# Tuning a minibinder against TsaE

The target is the tRNA threonylcarbamoyladenosine biosynthesis protein TsaE from Halobacteroidaceae, and the binder has 82 residues. All structures here are computed models, and the binding outcomes are predictions drawn from them, not measurements.

Target sequence: MIKINTSNPEETFKVGEELGKKLAPGDIVCLQGDLGAGKTSLAKGICAGLGVKGDITSPTYTIVNEYRGKYKVNHMDLYRIRREDELFDLGFEDYLYGDGVTIIEWPDKSGSLMPDQYLDINLRGEGTDREIRIIPQANKFIELMAELKKDVDVSNR

Starting design: MLTAQQVVRRLLPLAQAGDDRAFYDLAASFYGGSDSRMRQLYAAIANDPDLTPAEKYLIKRGLWRVRKEYKQRQRARQERQQ

The binder lays helices 3 and 4 across a surface that mixes acidic and hydrophobic side chains. On helix 3, D35, M38, R39 and Y42 gather around target Y97. On helix 4, Y57, R61 and W64 meet target F88, and W64 also reaches target L113. Binder K60, R67 and K68 form salt bridges with target D94, E93 and E84, respectively.

Mutations always refer to the binder. Each variant is compared with the parent sequence, the best design up to that point.

## Y42L, K60P and W64Y

Is this a neutral change as far as binding goes? No, it is predicted to be very detrimental. In the parent sequence, Y42 hydrogen-bonds to target E93, K60 pairs with target D94, and W64 lies against target F88. The variant has no reliable placement, though proline plausibly disrupts helix 4.

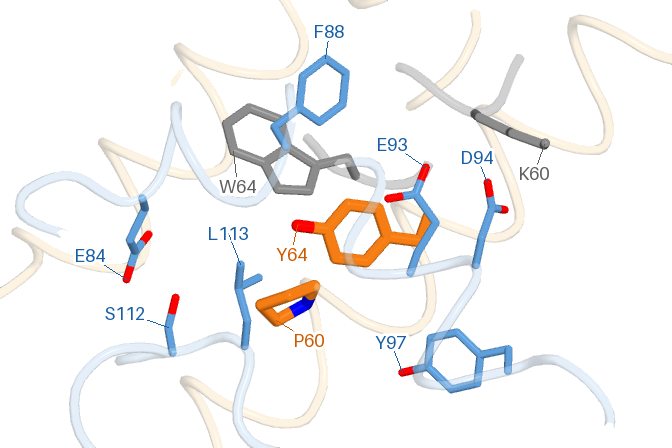
W64Y and K60P near target F88, E93 and D94, with old side chains gray, new ones orange and target residues blue. Here and below, any dashes link polar atoms that lie close in one sampled model; some don't hold up in repeat predictions, and the text doesn't count them.

## W64S and K68I

Do W64S and K68I damage binding? They do; predicted binding suffers badly, and the model cannot settle on a pose. Serine is probably too small to cover target F88 and L113 as tryptophan does, and isoleucine has no charge to offer target E84.

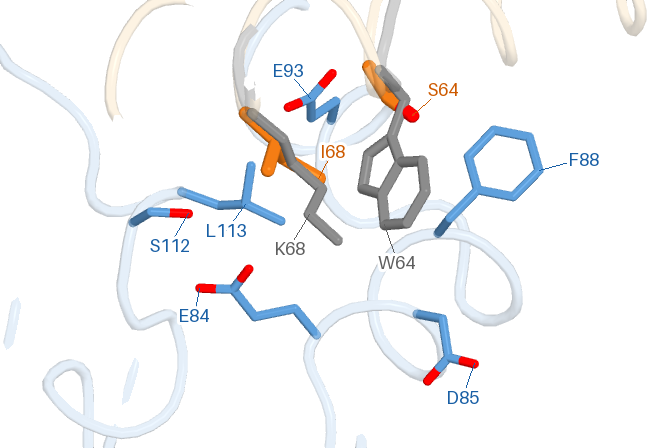
W64S and K68I laid onto the parent pose, near target E84, F88 and L113.

## A46R, Y57H, W64S and K68I

Can I order this variant without worrying about losing binding? No, binding is expected to drop steeply. Adding A46R, at a site with no steady contact, and Y57H, beside target F88, fails to rescue the previous pair. The binder's position remains uncertain.

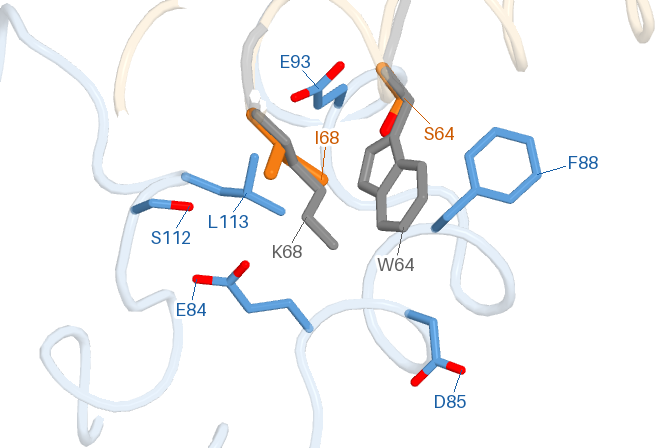
W64S and K68I overlaid on the parent pose, beside target E84, D85 and F88.

## R39M, K60R and W64Y

After these mutations, does the binder hold the target more or less avidly? Far less avidly, the model suggests. M39 still touches target Y97 but loses arginine's hydrogen bonds to the target backbone. Y64 keeps target F88 and L113 while giving up the neighboring acids. R60 preserves the bridge to target D94, so the other two mutations seem likelier causes.

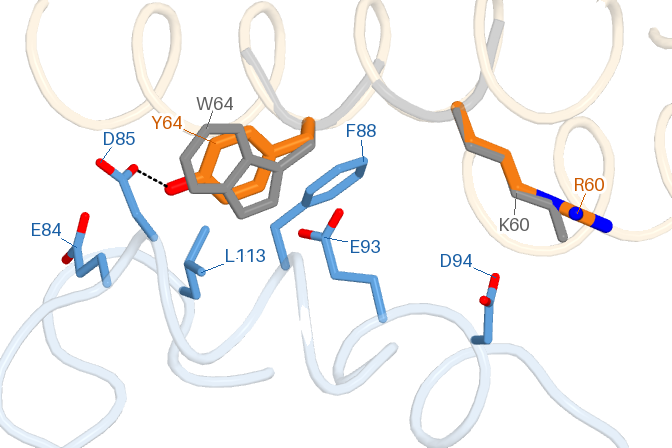
W64Y and K60R with target F88, D94 and L113.

## Y42F, Y57W and R67S

Is this trio expected to increase affinity? No; a large decrease is expected. F42 lacks the hydroxyl that bonds to target E93, and S67 loses arginine's links to target E93, Y97, L113 and M114. W57 stays on target F88, but binder D35 slips off target Y97. The thinned polar network probably explains the decline.

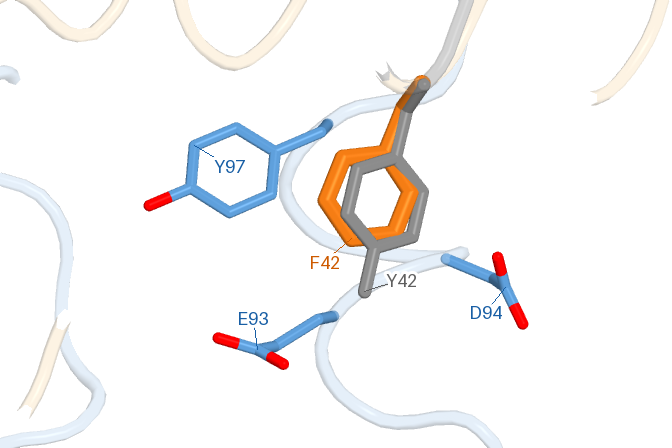
Y42F with target E93, D94 and Y97.

## K60N and K68W

Is this variant predicted to bind more strongly? No, it is predicted to bind much more weakly. The lysines' salt bridges to target D94 and E84 vanish, and the binder adopts a different pose, with W68 against target E93, D94 and Y97. Those charge pairs may help align helix 4.

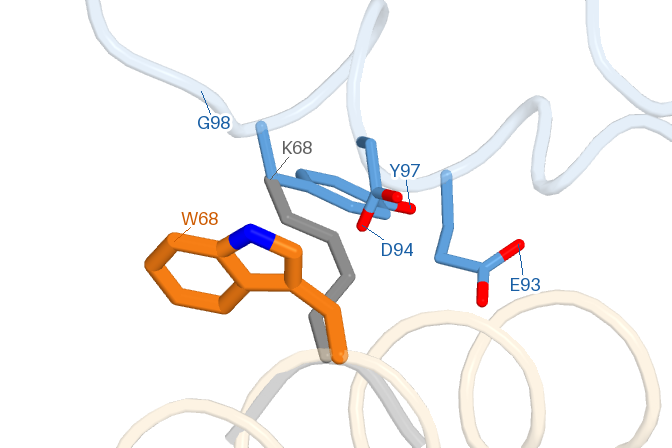
K68W near target E93, D94 and Y97, with the old binder laid onto the new pose.

## Y57W, R61L and W64L

Are these mutations neutral for binding? No, they are computed to be highly detrimental. All three original residues rest on target F88, and the variant finds no dependable pose. Hydrophobic character alone seems insufficient here; shape and reach may matter too.

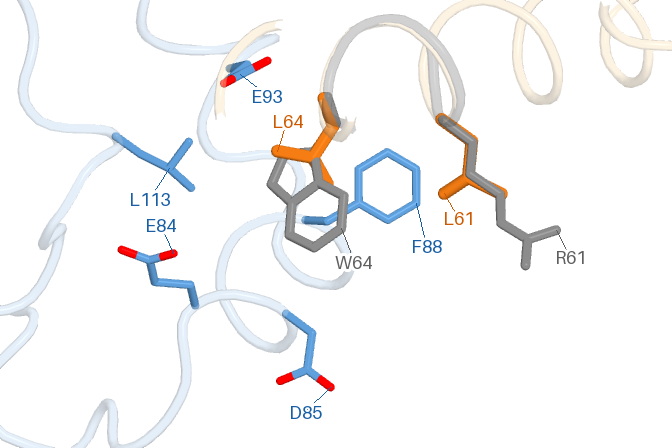
W64L and R61L laid onto the parent pose, near target F88 and L113.

## S34K, K60I, W64H and R67Y

Does this combination damage binding? It does; modeled binding suffers severely, leaving no trustworthy pose. S34 only grazes target D116, so the likelier costs are removing the positive charges facing target D94 and E93 and shrinking the ring on target F88.

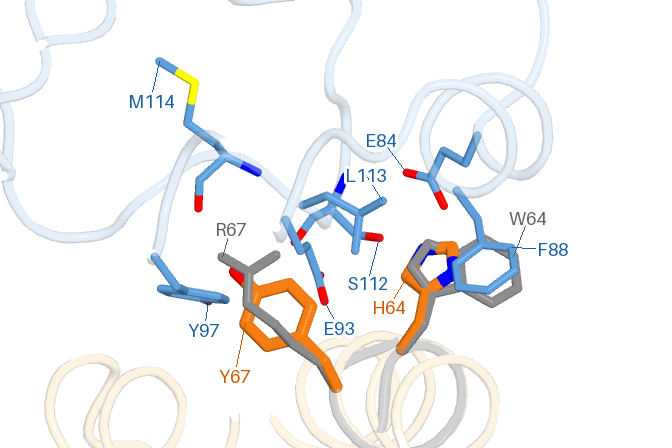
R67Y and W64H overlaid on the parent pose, near target F88, E93 and Y97.

## R61E and W64R

Can I make R61E and W64R without losing binding? Yes, predicted binding holds about steady. E61 still leans on target F88. R64 keeps target F88 and L113 and adds a salt bridge to target E93, perhaps offsetting the lost ring. Elsewhere, binder D35 loses target Y97 and gains target P115. Neither mutation is carried forward.

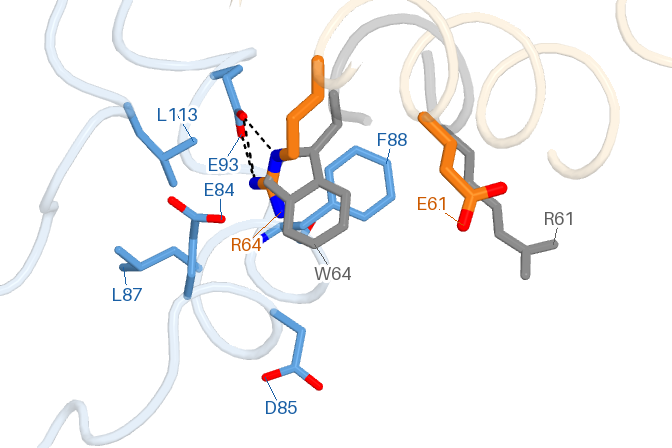
W64R and R61E with target F88, E93 and L113.

## Y57R, W64F and K68R

Does this variant bind more or less avidly? More avidly, by prediction, and it becomes the parent sequence. R57 retains target F88 and adds a salt bridge to target D89. F64 keeps target D85, F88 and L113, trading target E84 and E93 for L87. R68 touches target E84 without the former salt bridge. The new charge pair and a more hydrophobic setting for the ring may both help.

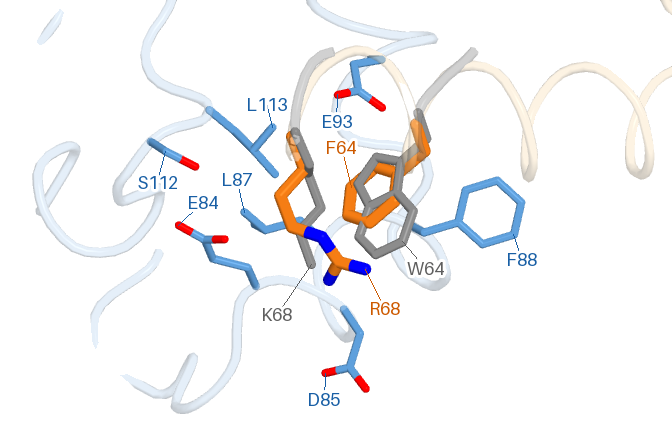
W64F and K68R with target E84, L87, F88 and L113.

## S36D and A46G

Are S36D and A46G expected to raise affinity? Yes, an increase is expected, and both join the parent sequence. Neither original residue has a steady target contact. D36 now just brushes target Q117 and G46 has no partner, so the contacts do little to explain the gain.

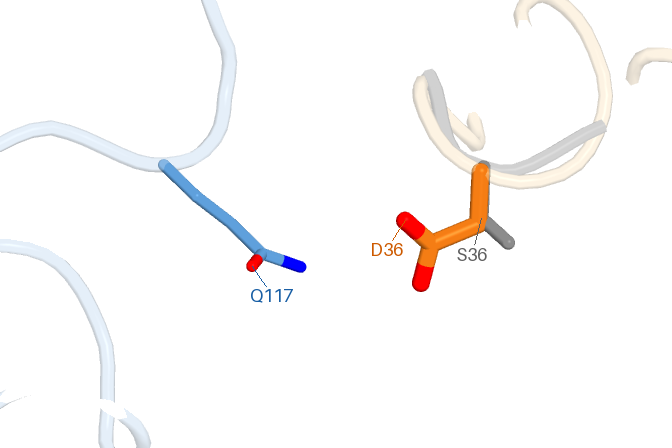
S36D beside target Q117.

## Y42R, R61F and F64H

Is this variant predicted to bind more tightly? No, it is modeled as far weaker, with no clear pose. It replaces the tyrosine bonded to target E93 and alters both R61 and F64 on target F88. Histidine may cover target L87 and L113 less well than phenylalanine does.

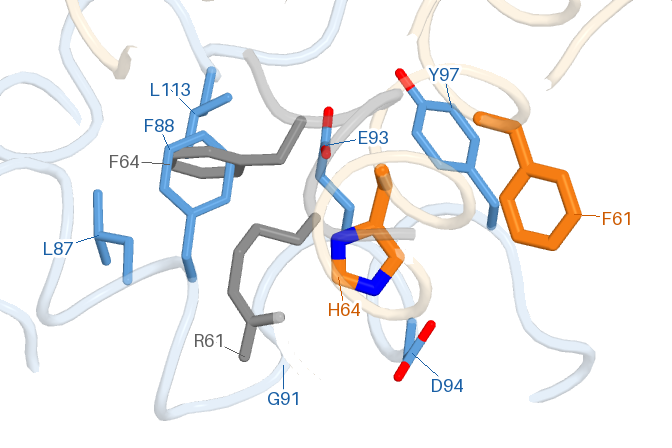
F64H and R61F near target L87, F88 and L113.

## S34N, D35E, Y42H and R57Y

Is this set neutral for binding? No, it is predicted to do major harm. E35 keeps its hydrogen bond to target Y97 but loses those to target D116. H42 no longer reaches target E93 or D94, and Y57 gives up the bridge to target D89. These polar losses on both helices probably add up.

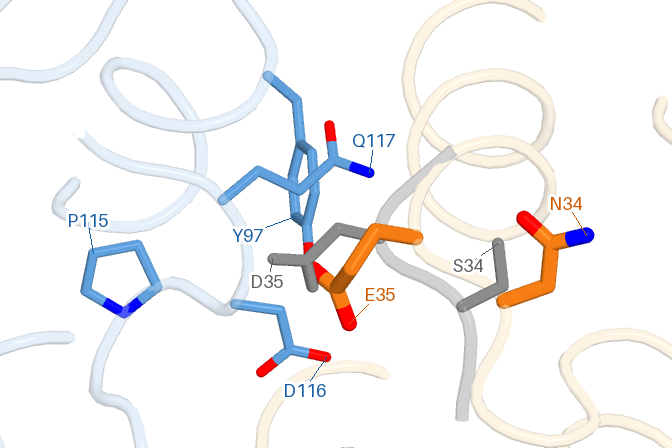
D35E and S34N with target Y97 and D116.

## R39H, F64L and Q72M

Do these mutations hurt binding? They do; computed binding falls sharply, and no convincing pose emerges. Histidine may not reach the target L96 backbone as R39 does, and leucine offers target F88 less surface than F64. Q72 only skims the target, making its replacement a less likely cause.

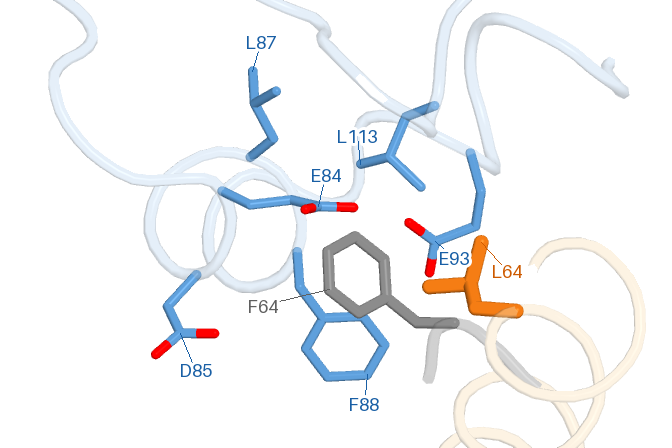
F64L near target L87, F88 and L113.

## K60I and R67T

Can I order K60I with R67T and count on keeping binding? No, a large drop is predicted. The binder cannot be placed with confidence, plausibly because these short, uncharged side chains cannot replace the salt bridges to target D94 and E93.

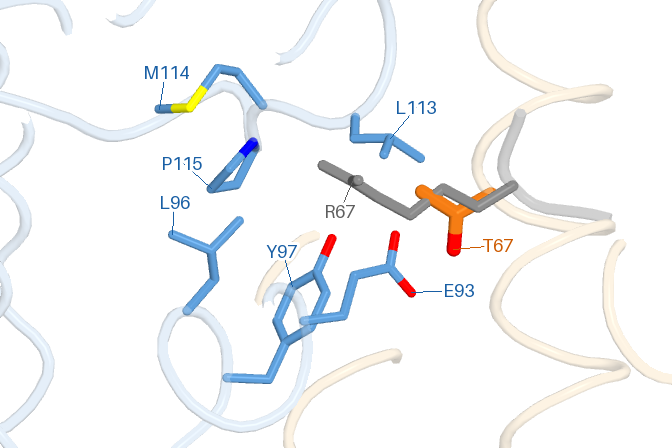
R67T near target E93, Y97, L113 and M114.

## A43Q, R77L, Q78L and Q81A

After these mutations, is binding more or less avid? More avid, the model suggests, and all four enter the parent sequence. Q43 gains a glancing touch on target Y97 and D99, while the other sites have no steady target contact before or after. Leucine and alanine may favor the helix, but the contacts leave the improvement unexplained.

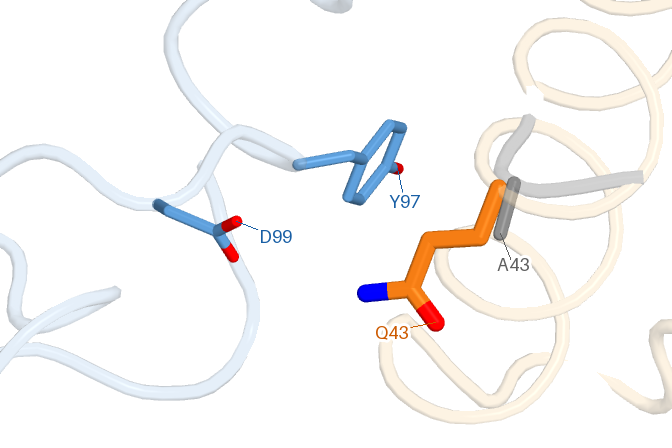
A43Q beside target Y97 and D99.

## Q16E, D36A, R61E and R68I

Is this combination expected to increase affinity? No; a decrease is expected. In the current parent sequence, D36 hydrogen-bonds to target Q117 and R68 forms a salt bridge with target D85. Both links disappear, which may account for the decline. E61 still touches target F88, and E16 stays off the interface.

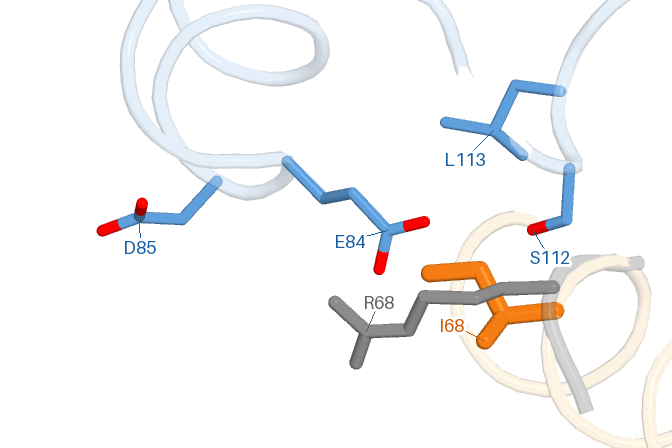
R68I with target E84, D85 and L113.

## S34V, D35I, D36S and R57V

Is this variant predicted to bind more strongly? No, the prediction is for much weaker binding. I35 and S36 lose the aspartates' hydrogen bonds to target Y97, D116 and Q117. V57 keeps target F88 but cannot pair with target D89. Binder Y42 also loses its bond to target E93, suggesting that the disturbance spreads.

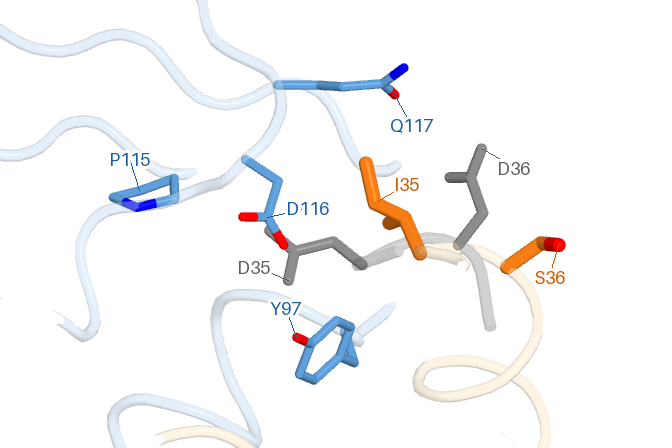
D35I and D36S with target Y97, D116 and Q117.

## D36Y, R57Y and K60I

Is this a neutral change for binding? No, it is modeled as strongly detrimental, and the pose is unresolved. The replaced side chains bond to target Q117, D89 and D94, respectively. Removing two positive charges from opposite an acidic surface is a likely cost.

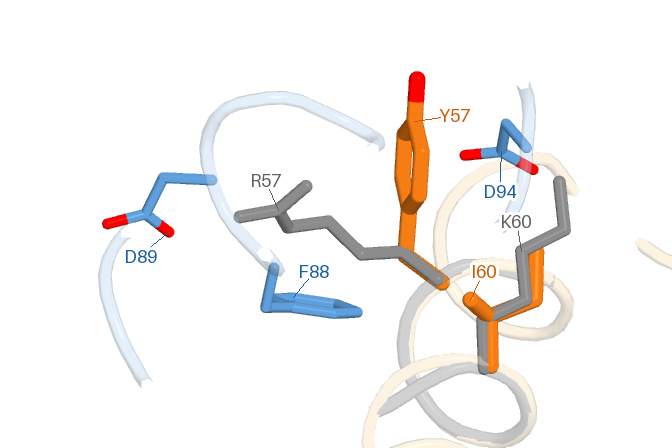
R57Y and K60I laid onto the parent pose, near target F88, D89 and D94.

## The best design and what the target favors

The best design carries S36D, A43Q, A46G, Y57R, W64F, K68R, R77L, Q78L and Q81A. It is predicted to bind far better than the starting design, and its interface is modeled with confidence.

Final sequence: MLTAQQVVRRLLPLAQAGDDRAFYDLAASFYGGSDDRMRQLYQAIGNDPDLTPAEKRLIKRGLFRVRREYKQRQRALLERAQ

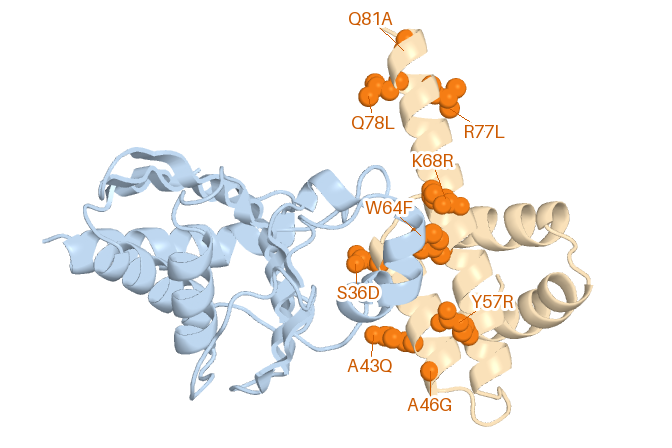
The final complex, with the target pale blue, the binder pale orange and side chains that differ from the start as orange spheres.

No mutation is tested alone, so the lessons for individual positions are inferences. On binder helix 3, the predictions favor D35, M38, R39 and Y42 around target Y97, combining close packing with hydrogen bonds, and D36 beside target Q117.

On helix 4, they favor long, positive side chains facing the target's acids: binder R57, K60, R67 and R68 pair with target D89, D94, E93 and D85, respectively. Among them, binder F64 covers target L87, F88 and L113. Arginine is tolerated at 64 alongside R61E, perhaps because it both packs and forms a salt bridge.

The predictions argue against serine, leucine, histidine or tyrosine at binder position 64, and against replacing binder D35, R39, Y42, K60 or R67. Every variant containing such a change is predicted to fare far worse, even when the substitution looks conservative.